The target was a ComEC/Rec2 family competence protein from Staphylococcus, possibly a single domain of it.

Target sequence: NTDINLDECSIQLLDAAIITSDDKNEHSIITLINYKQYQLLLMADATIRNEQLLLQRYNLKNIDVLKVGHHGSITSSSGEFIASIKPKISVISASKNNRYQFPASQVVSRLAKSSDKIYNTAQHGAITIVFDAQMKTSVEKS

Starting minibinder sequence: GPSRERRVERLGPVPDGERPTITIIYHVDRRGRSTLAVTFADRPATAAELADSTPKIIVYPERVEQ

This is the structural model for those sequences.
Amino acid sequence: NTDINLDECSIQLLDAAIITSDDKNEHSIITLINYKQYQLLLMADATIRNEQLLLQRYNLKNIDVLKVGHHGSITSSSGEFIASIKPKISVISASKNNRYQFPASQVVSRLAKSSDKIYNTAQHGAITIVFDAQMKTSVEKS
Amino acid sequence: GPSRERRVERLGPVPDGERPTITIIYHVDRRGRSTLAVTFADRPATAAELADSTPKIIVYPERVEQ
Repeated sequence: NTDINLDECSIQLLDAAIITSDDKNEHSIITLINYKQYQLLLMADATIRNEQLLLQRYNLKNIDVLKVGHHGSITSSSGEFIASIKPKISVISASKNNRYQFPASQVVSRLAKSSDKIYNTAQHGAITIVFDAQMKTSVEKS
Repeated sequence: GPSRERRVERLGPVPDGERPTITIIYHVDRRGRSTLAVTFADRPATAAELADSTPKIIVYPERVEQ
């Protein structure tokens, strides 16, 4: 519930958690970072239901960087959501011991319609995106 | 100076054990030019990252996958 404001950067916790849900993923804290003209949206383990609330409550369009919800699970990253926010870069958090086979191929296909680059921490290691005069991405592993 | 820096701040609950991290570093140089760096990792922040005097904001996932 606490926003952080630093000159050219703000970090906001968006109101889209569903605290009454039996699905703990729907308690996710969703974060929006604004830095100059850039927007980064961090979805944690949010589901499609959380996405619907986001779209109802906020005008989120043309996201520069999306941290993909719930490791790229099919329960997240709905077609409607991705088509609305049109992320330029998508980052999927996945581990080497990925017993759920994340990310789902359907999710990757949806992301590819808008994102120029889709990064996966299991493949690329740590992914760093630096913003100064422009947005530049580096990966630990290629 | 140091009083304007945020060294480490966590958003959301602190998870048990080692977890993926999102590290947000906002830096302003002597000329007033800012940079933002965001790192997505499948590991906790390293001791070197935490010891770095550059202000950091570390975000952990809300829930830990078991």

All structures and changes in binding described here were computed, and none was confirmed by measurement.

With G12L+D42M in place, predicted binding rose. Binder G12 had only grazed target I29, whereas leucine rested against target A44. At binder position 42, methionine kept the aspartate's contact with target T121 and extended to S93, A94 and S95. The binder also shifted, gaining a salt bridge from its R4 to target D7. Added nonpolar surface probably helped, though neither edit could be credited alone. This mutant became the current lead.

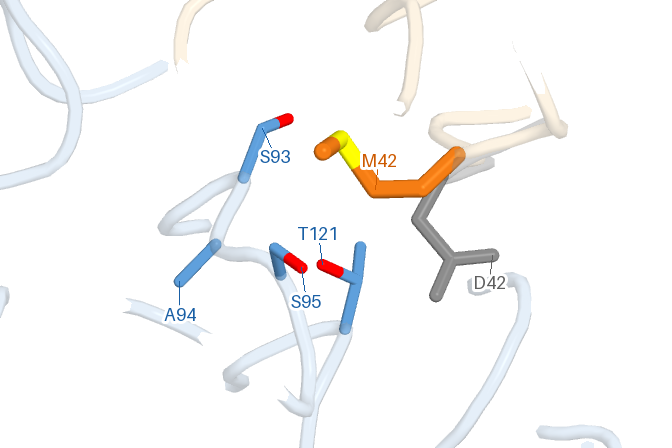
D42M beside target S93, A94, S95 and T121, with the old side chain gray, the new one orange and target residues blue. Throughout, dashed lines are the polar contacts of just the one model drawn; the text counts only contacts that most of the models share.

Next I24A+F40M was examined, and modelled binding was enhanced. Alanine gave up the isoleucine's packing against target I11 and scarcely reached I33. Methionine left target L42 and V65 but kept K67 and V91, added I129 and preserved the backbone hydrogen bond to I127. These contacts did not readily explain the gain. Both edits were carried into the current lead.

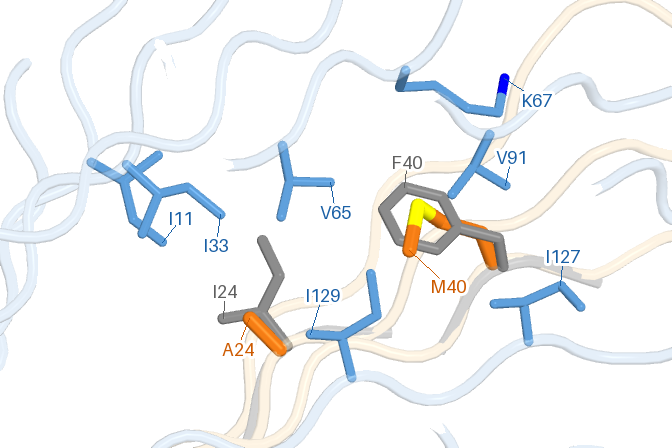
F40M and I24A with target I11, I33, V65, K67, V91, I127 and I129.

For the P15F+M40F mutant, the computed result was a large loss relative to the current lead. Binder P15 had lain against target H71, but phenylalanine only brushed I29. Binder F40 met target L42 and K67 without the backbone bond to I127. The binder had shifted, suggesting that the two rings were poorly accommodated in this sequence.

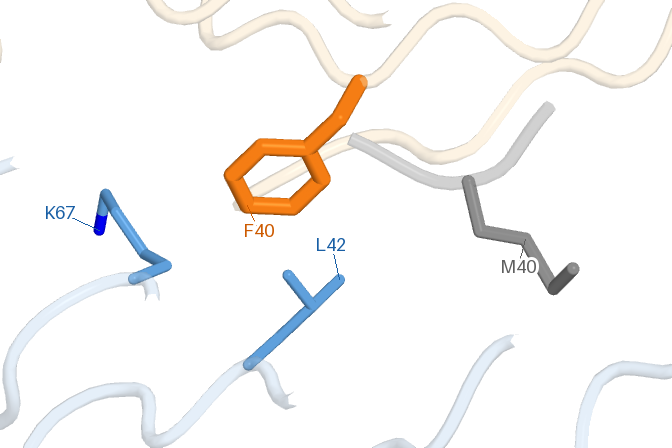
M40F with target L42 and K67, the old binder laid onto the new pose.

With A24I+M40F+T54R in place, predicted binding fell. The first two edits restored the starting residues and their packing, I24 against target I11 and I33, and F40 against target L42, V65, K67 and V91. Binder position 54 made no lasting contact with either side chain. Elsewhere, binder V8 lost target I11 and binder L36 lost target C9, so bulk in one place may have cost fit in another.

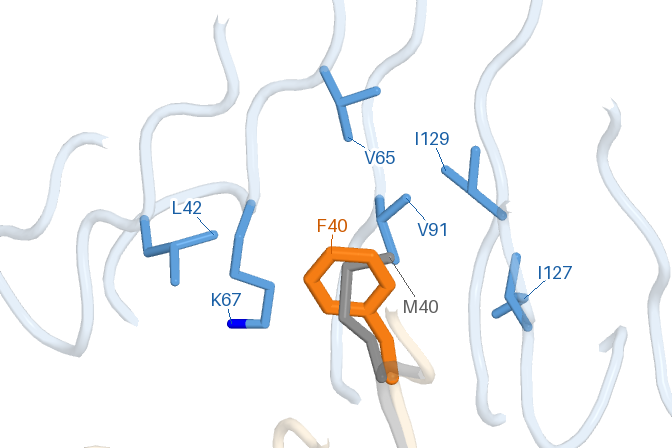
M40F with target L42, V65, K67, V91, I127 and I129.

When P15F+A24I+K56R was examined, modelled binding was greatly diminished. Isoleucine again reached target I11 and I33, but binder F15 found no steady partner to replace H71, and position 56 remained unengaged. The binder moved, and its V8, R10 and L12 lost their target contacts, suggesting that its first strand had been dislodged.

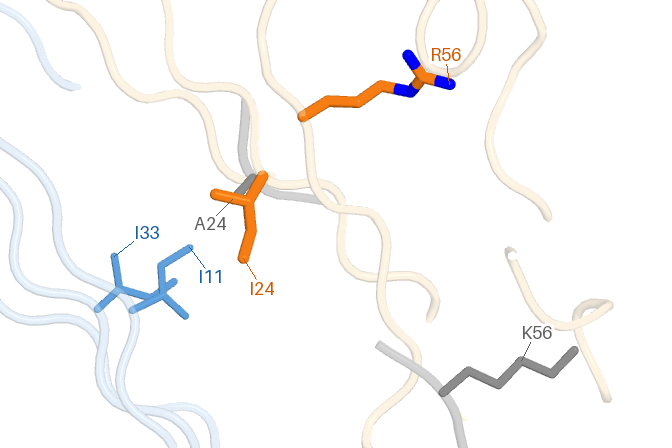
A24I and K56R with target I11 and I33.

The R10E+V59F mutant gave a large predicted loss. Glutamate lacked the arginine's hydrogen bond to the backbone of target I29. Binder residue 59 left target I4 and, as phenylalanine, occupied the site lined by target L42, V65, K67 and V91, even taking over the backbone bond to I127. The binder had docked differently, perhaps because the new ring competed with its residue 40.

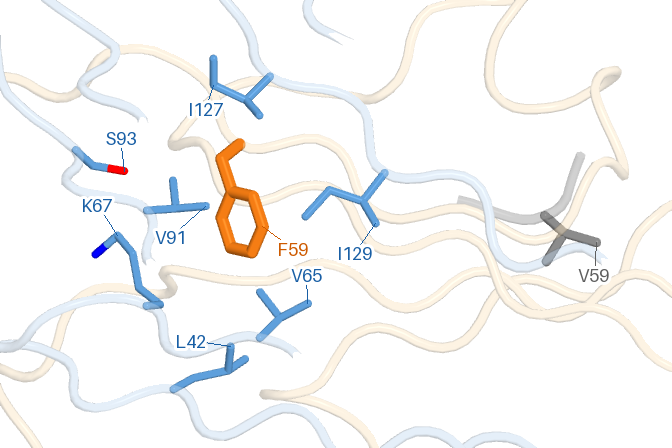
V59F with target L42, V65, K67, V91 and I127, the old binder laid onto the new pose.

With P15F+M40F+A41E in place, computed binding fell steeply. This time binder F15 nestled among target H71, S95, Y100 and F102. However, F40 retained only target K67 and lost the backbone bond to I127, while glutamate gave up the alanine's contact with target A126. A well-seated loop apparently could not offset loosened strand pairing.

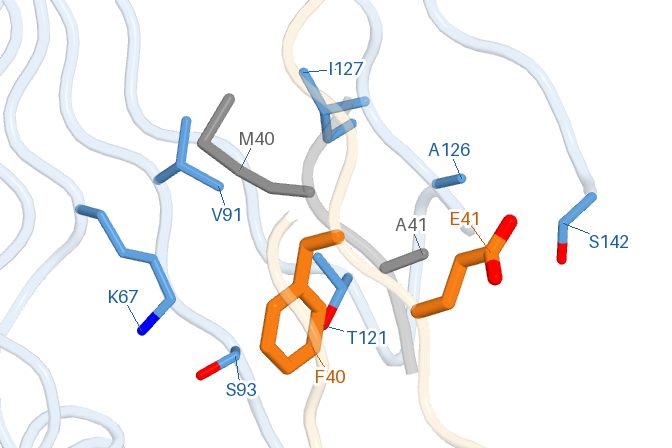
M40F and A41E with target K67, V91, A126 and I127.

Next came R4I+L36G+A41G, and predicted binding was sharply diminished. The mutant could not be placed reliably, so its contacts were unknown. The edits removed the charge that paired with target D7, the leucine lying against target C9, Y35 and F131, and the methyl group touching target A126. Glycine also favors strands poorly, and two in one strand may have destabilized it.

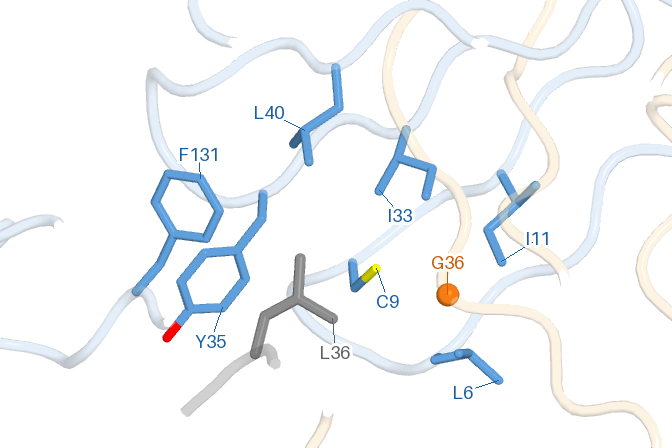
L36G with target C9, Y35, F131 and their neighbors, the mutant laid onto the earlier design's pose.

For T35I+L36G+V59I, the modelled result was a large loss, with no dependable binding arrangement. Binder T35 had contacted target D132, and binder V59 had contacted target I4. Both failed mutants carrying L36G lacked a side chain for the hydrophobic patch at target F131, which made that edit a suspect, although it was never tested alone.

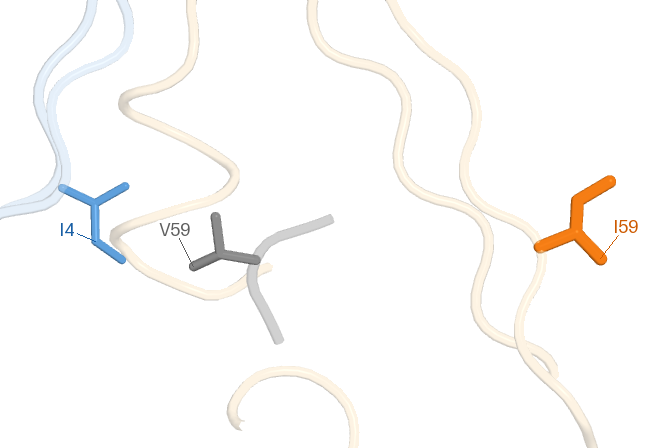
V59I with target I4, the mutant laid onto the earlier design's pose.

With D16I+R33Q+A41V in place, predicted binding dropped sharply and the binder's position became uncertain. Binder D16 had formed a salt bridge with target R99 and lain against N97 and Y100, a largely polar setting ill suited to isoleucine. Binder R33 had held no steady contact, while valine added branching where alanine had met target A126. The individual costs could not be separated.

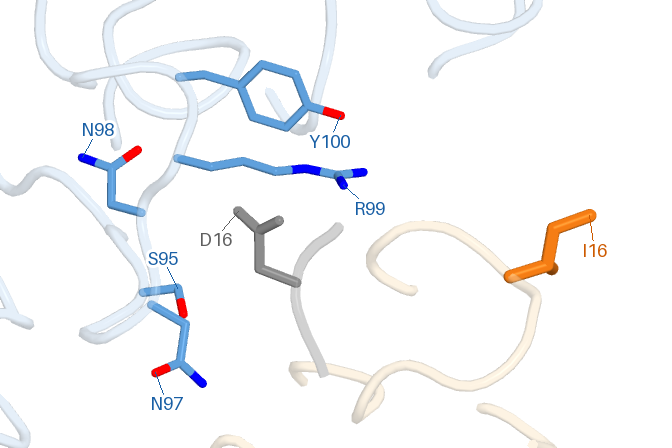
D16I with target S95, N97, N98, R99 and Y100, the mutant laid onto the earlier design's pose.

When R4K+D16V+M40L was examined, computed binding was greatly diminished. Lysine did not maintain the salt bridge to target D7. Valine lost the one to target R99 and only skimmed N97 and Y100, and neighboring binder P15 left target H71. Leucine kept target K67, V91 and the I127 backbone bond but lost I129. Detachment of the binder loop was one plausible cause.

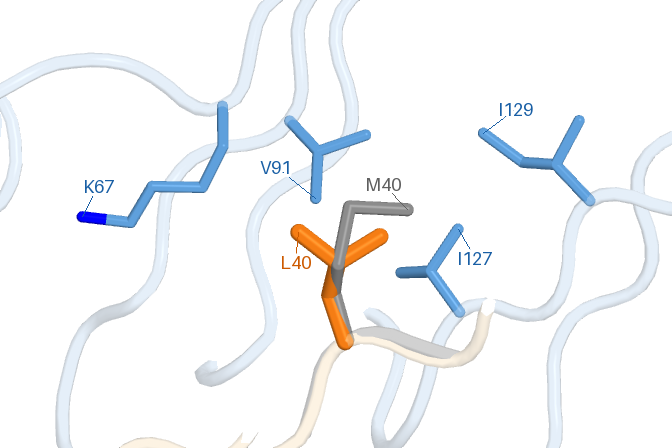
M40L with target K67, V91, I127 and I129.

The P15E+I22T+M40F mutant showed a large predicted loss and yielded no trustworthy complex. Glutamate put a charge where proline had met target H71, threonine replaced the isoleucine covering target L42, and phenylalanine enlarged the residue beside target V91. The first two edits made packing positions more polar, which may have weakened the fit.

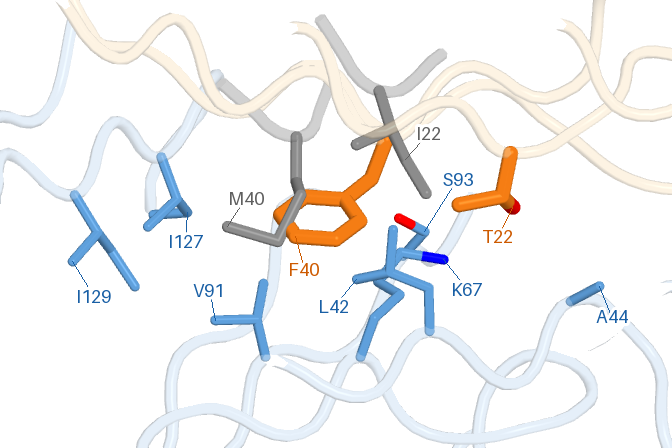
M40F and I22T with target L42, K67, V91, I127 and I129, the mutant laid onto the earlier design's pose.

With P15F+A41E in place, modelled binding fell steeply. Binder F15 kept target H71 and added Y100 and F102, and E41 still touched target A126. The contacts did not account for the loss, though a carboxylate against that nonpolar residue may have been costly.

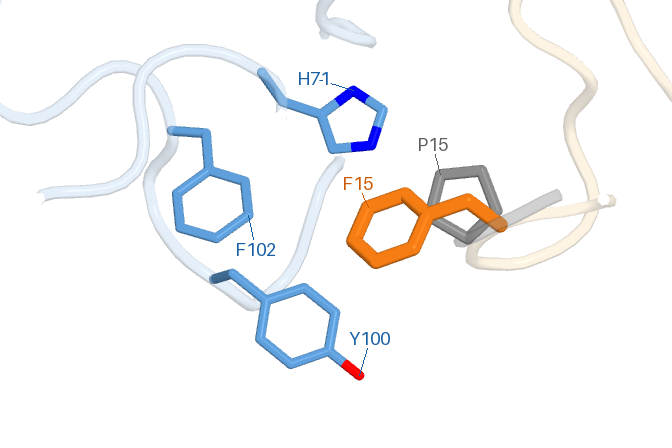
P15F with target H71, Y100 and F102.

Then R10I+P15F+M40F was examined, and predicted binding was enhanced. Isoleucine gave up the hydrogen bond to target I29 and lightly touched target T31 and L42. Binder F15 settled among target H71, S95, Y100 and F102, and binder D16 gained a hydrogen bond to S95. Binder F40 contacted target L42, V65, K67 and V91 with its I127 backbone bond intact.

Only R10I separated this mutant from the much poorer P15F+M40F, so it made the difference in that background. Since it contacted so little, it probably worked by allowing both rings to seat. The mutant became the current lead.

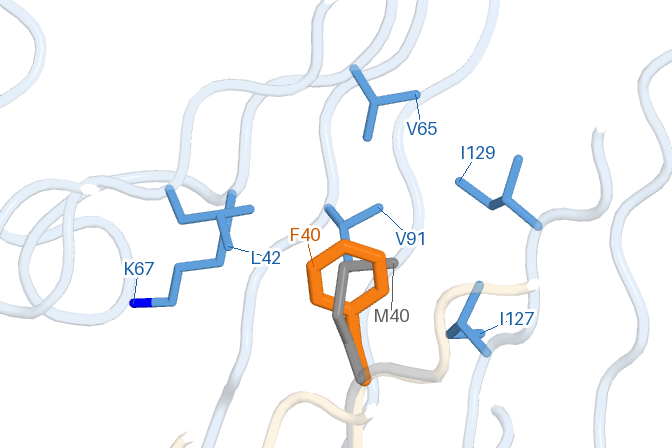
M40F with target L42, V65, K67, V91, I127 and I129.

For D16Q+R33K, the computed result was approximate parity with the current lead, which was retained. Glutamine lost the salt bridge to target R99 and the hydrogen bond to S95, but bonded to the backbone of N97 and stayed against R99 and Y100. Binder position 33 remained unengaged. With F15 present, polarity at position 16 appeared sufficient without charge.

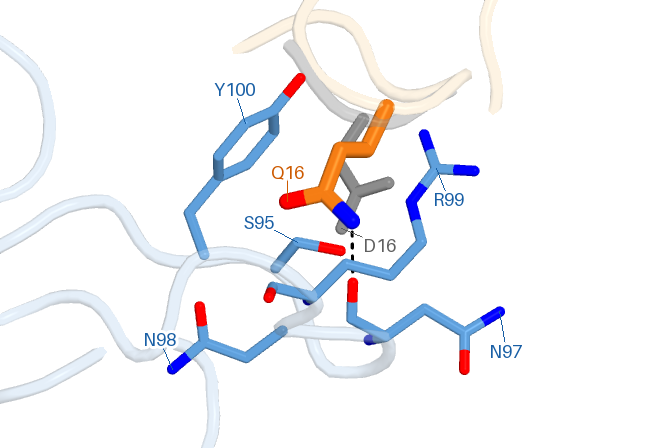
D16Q with target S95, N97, N98, R99 and Y100.

With R4Q+R6K+L36V in place, predicted binding stayed roughly level, and the edits were not kept. Glutamine gave up the salt bridge to target D7, while lysine lay against target L6 as arginine had. Valine preserved the leucine's contacts with target C9, Y35 and F131, including the backbone bond to F131. The salt bridge thus seemed dispensable here, and a smaller hydrophobic residue adequate at position 36.

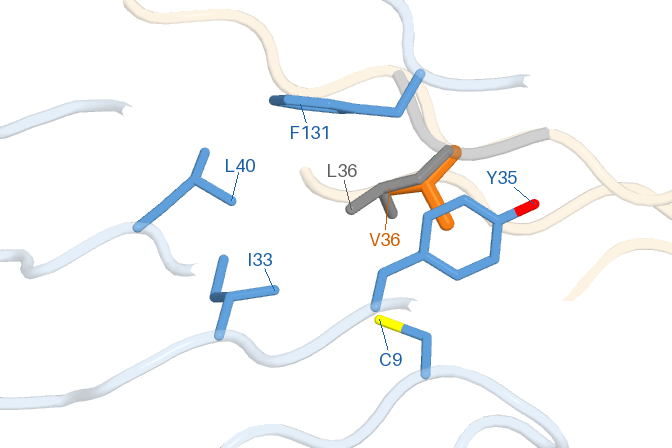
L36V with target C9, I33, Y35, L40 and F131.

The best design overall came from the R10I+P15F+M40F mutant and differed from the start by R10I+G12L+P15F+I24A+D42M. Its interface was modelled with confidence, and it was predicted to bind far better than the starting design.

Final sequence: GPSRERRVEILLPVFDGERPTITAIYHVDRRGRSTLAVTFAMRPATAAELADSTPKIIVYPERVEQ

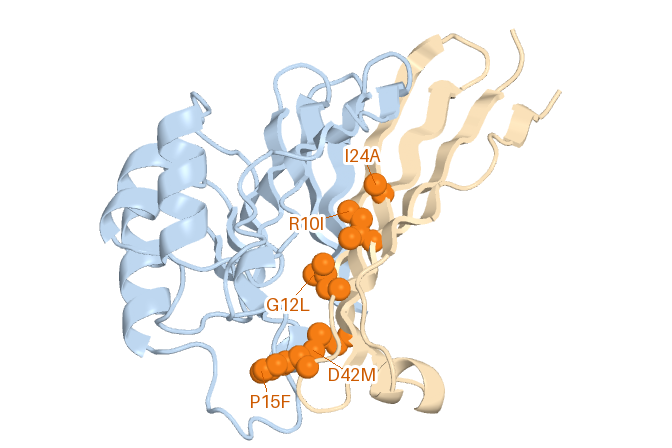
The whole final complex, with the target pale blue, the binder pale orange and side chains that differ from the start as orange spheres.

The predictions favored a binder that paired a strand with the target, joining the backbones of its residues 36, 38 and 40 to target F131, I129 and I127. Those binder positions suited hydrophobic side chains: leucine or valine at 36, valine at 38, and methionine or, in the right background, phenylalanine at 40. The best models also had alanine at 24 and 41, isoleucine at 22, leucine at 12 and methionine at 42. Binder Y26 and S34 supplied hydrogen bonds around target E8 and Y35.

At the target surface formed by H71, Y100 and F102, the predictions favored phenylalanine at binder position 15, but only in the design that also carried I10. Beside it, position 16 suited aspartate or glutamine facing target N97 and R99. Features to avoid, all seen only alongside other edits, were glycine at 36, branched hydrophobic residues at 16, glutamate at 10, 15 or 41, threonine at 22, and a potentially competing aromatic ring at 59.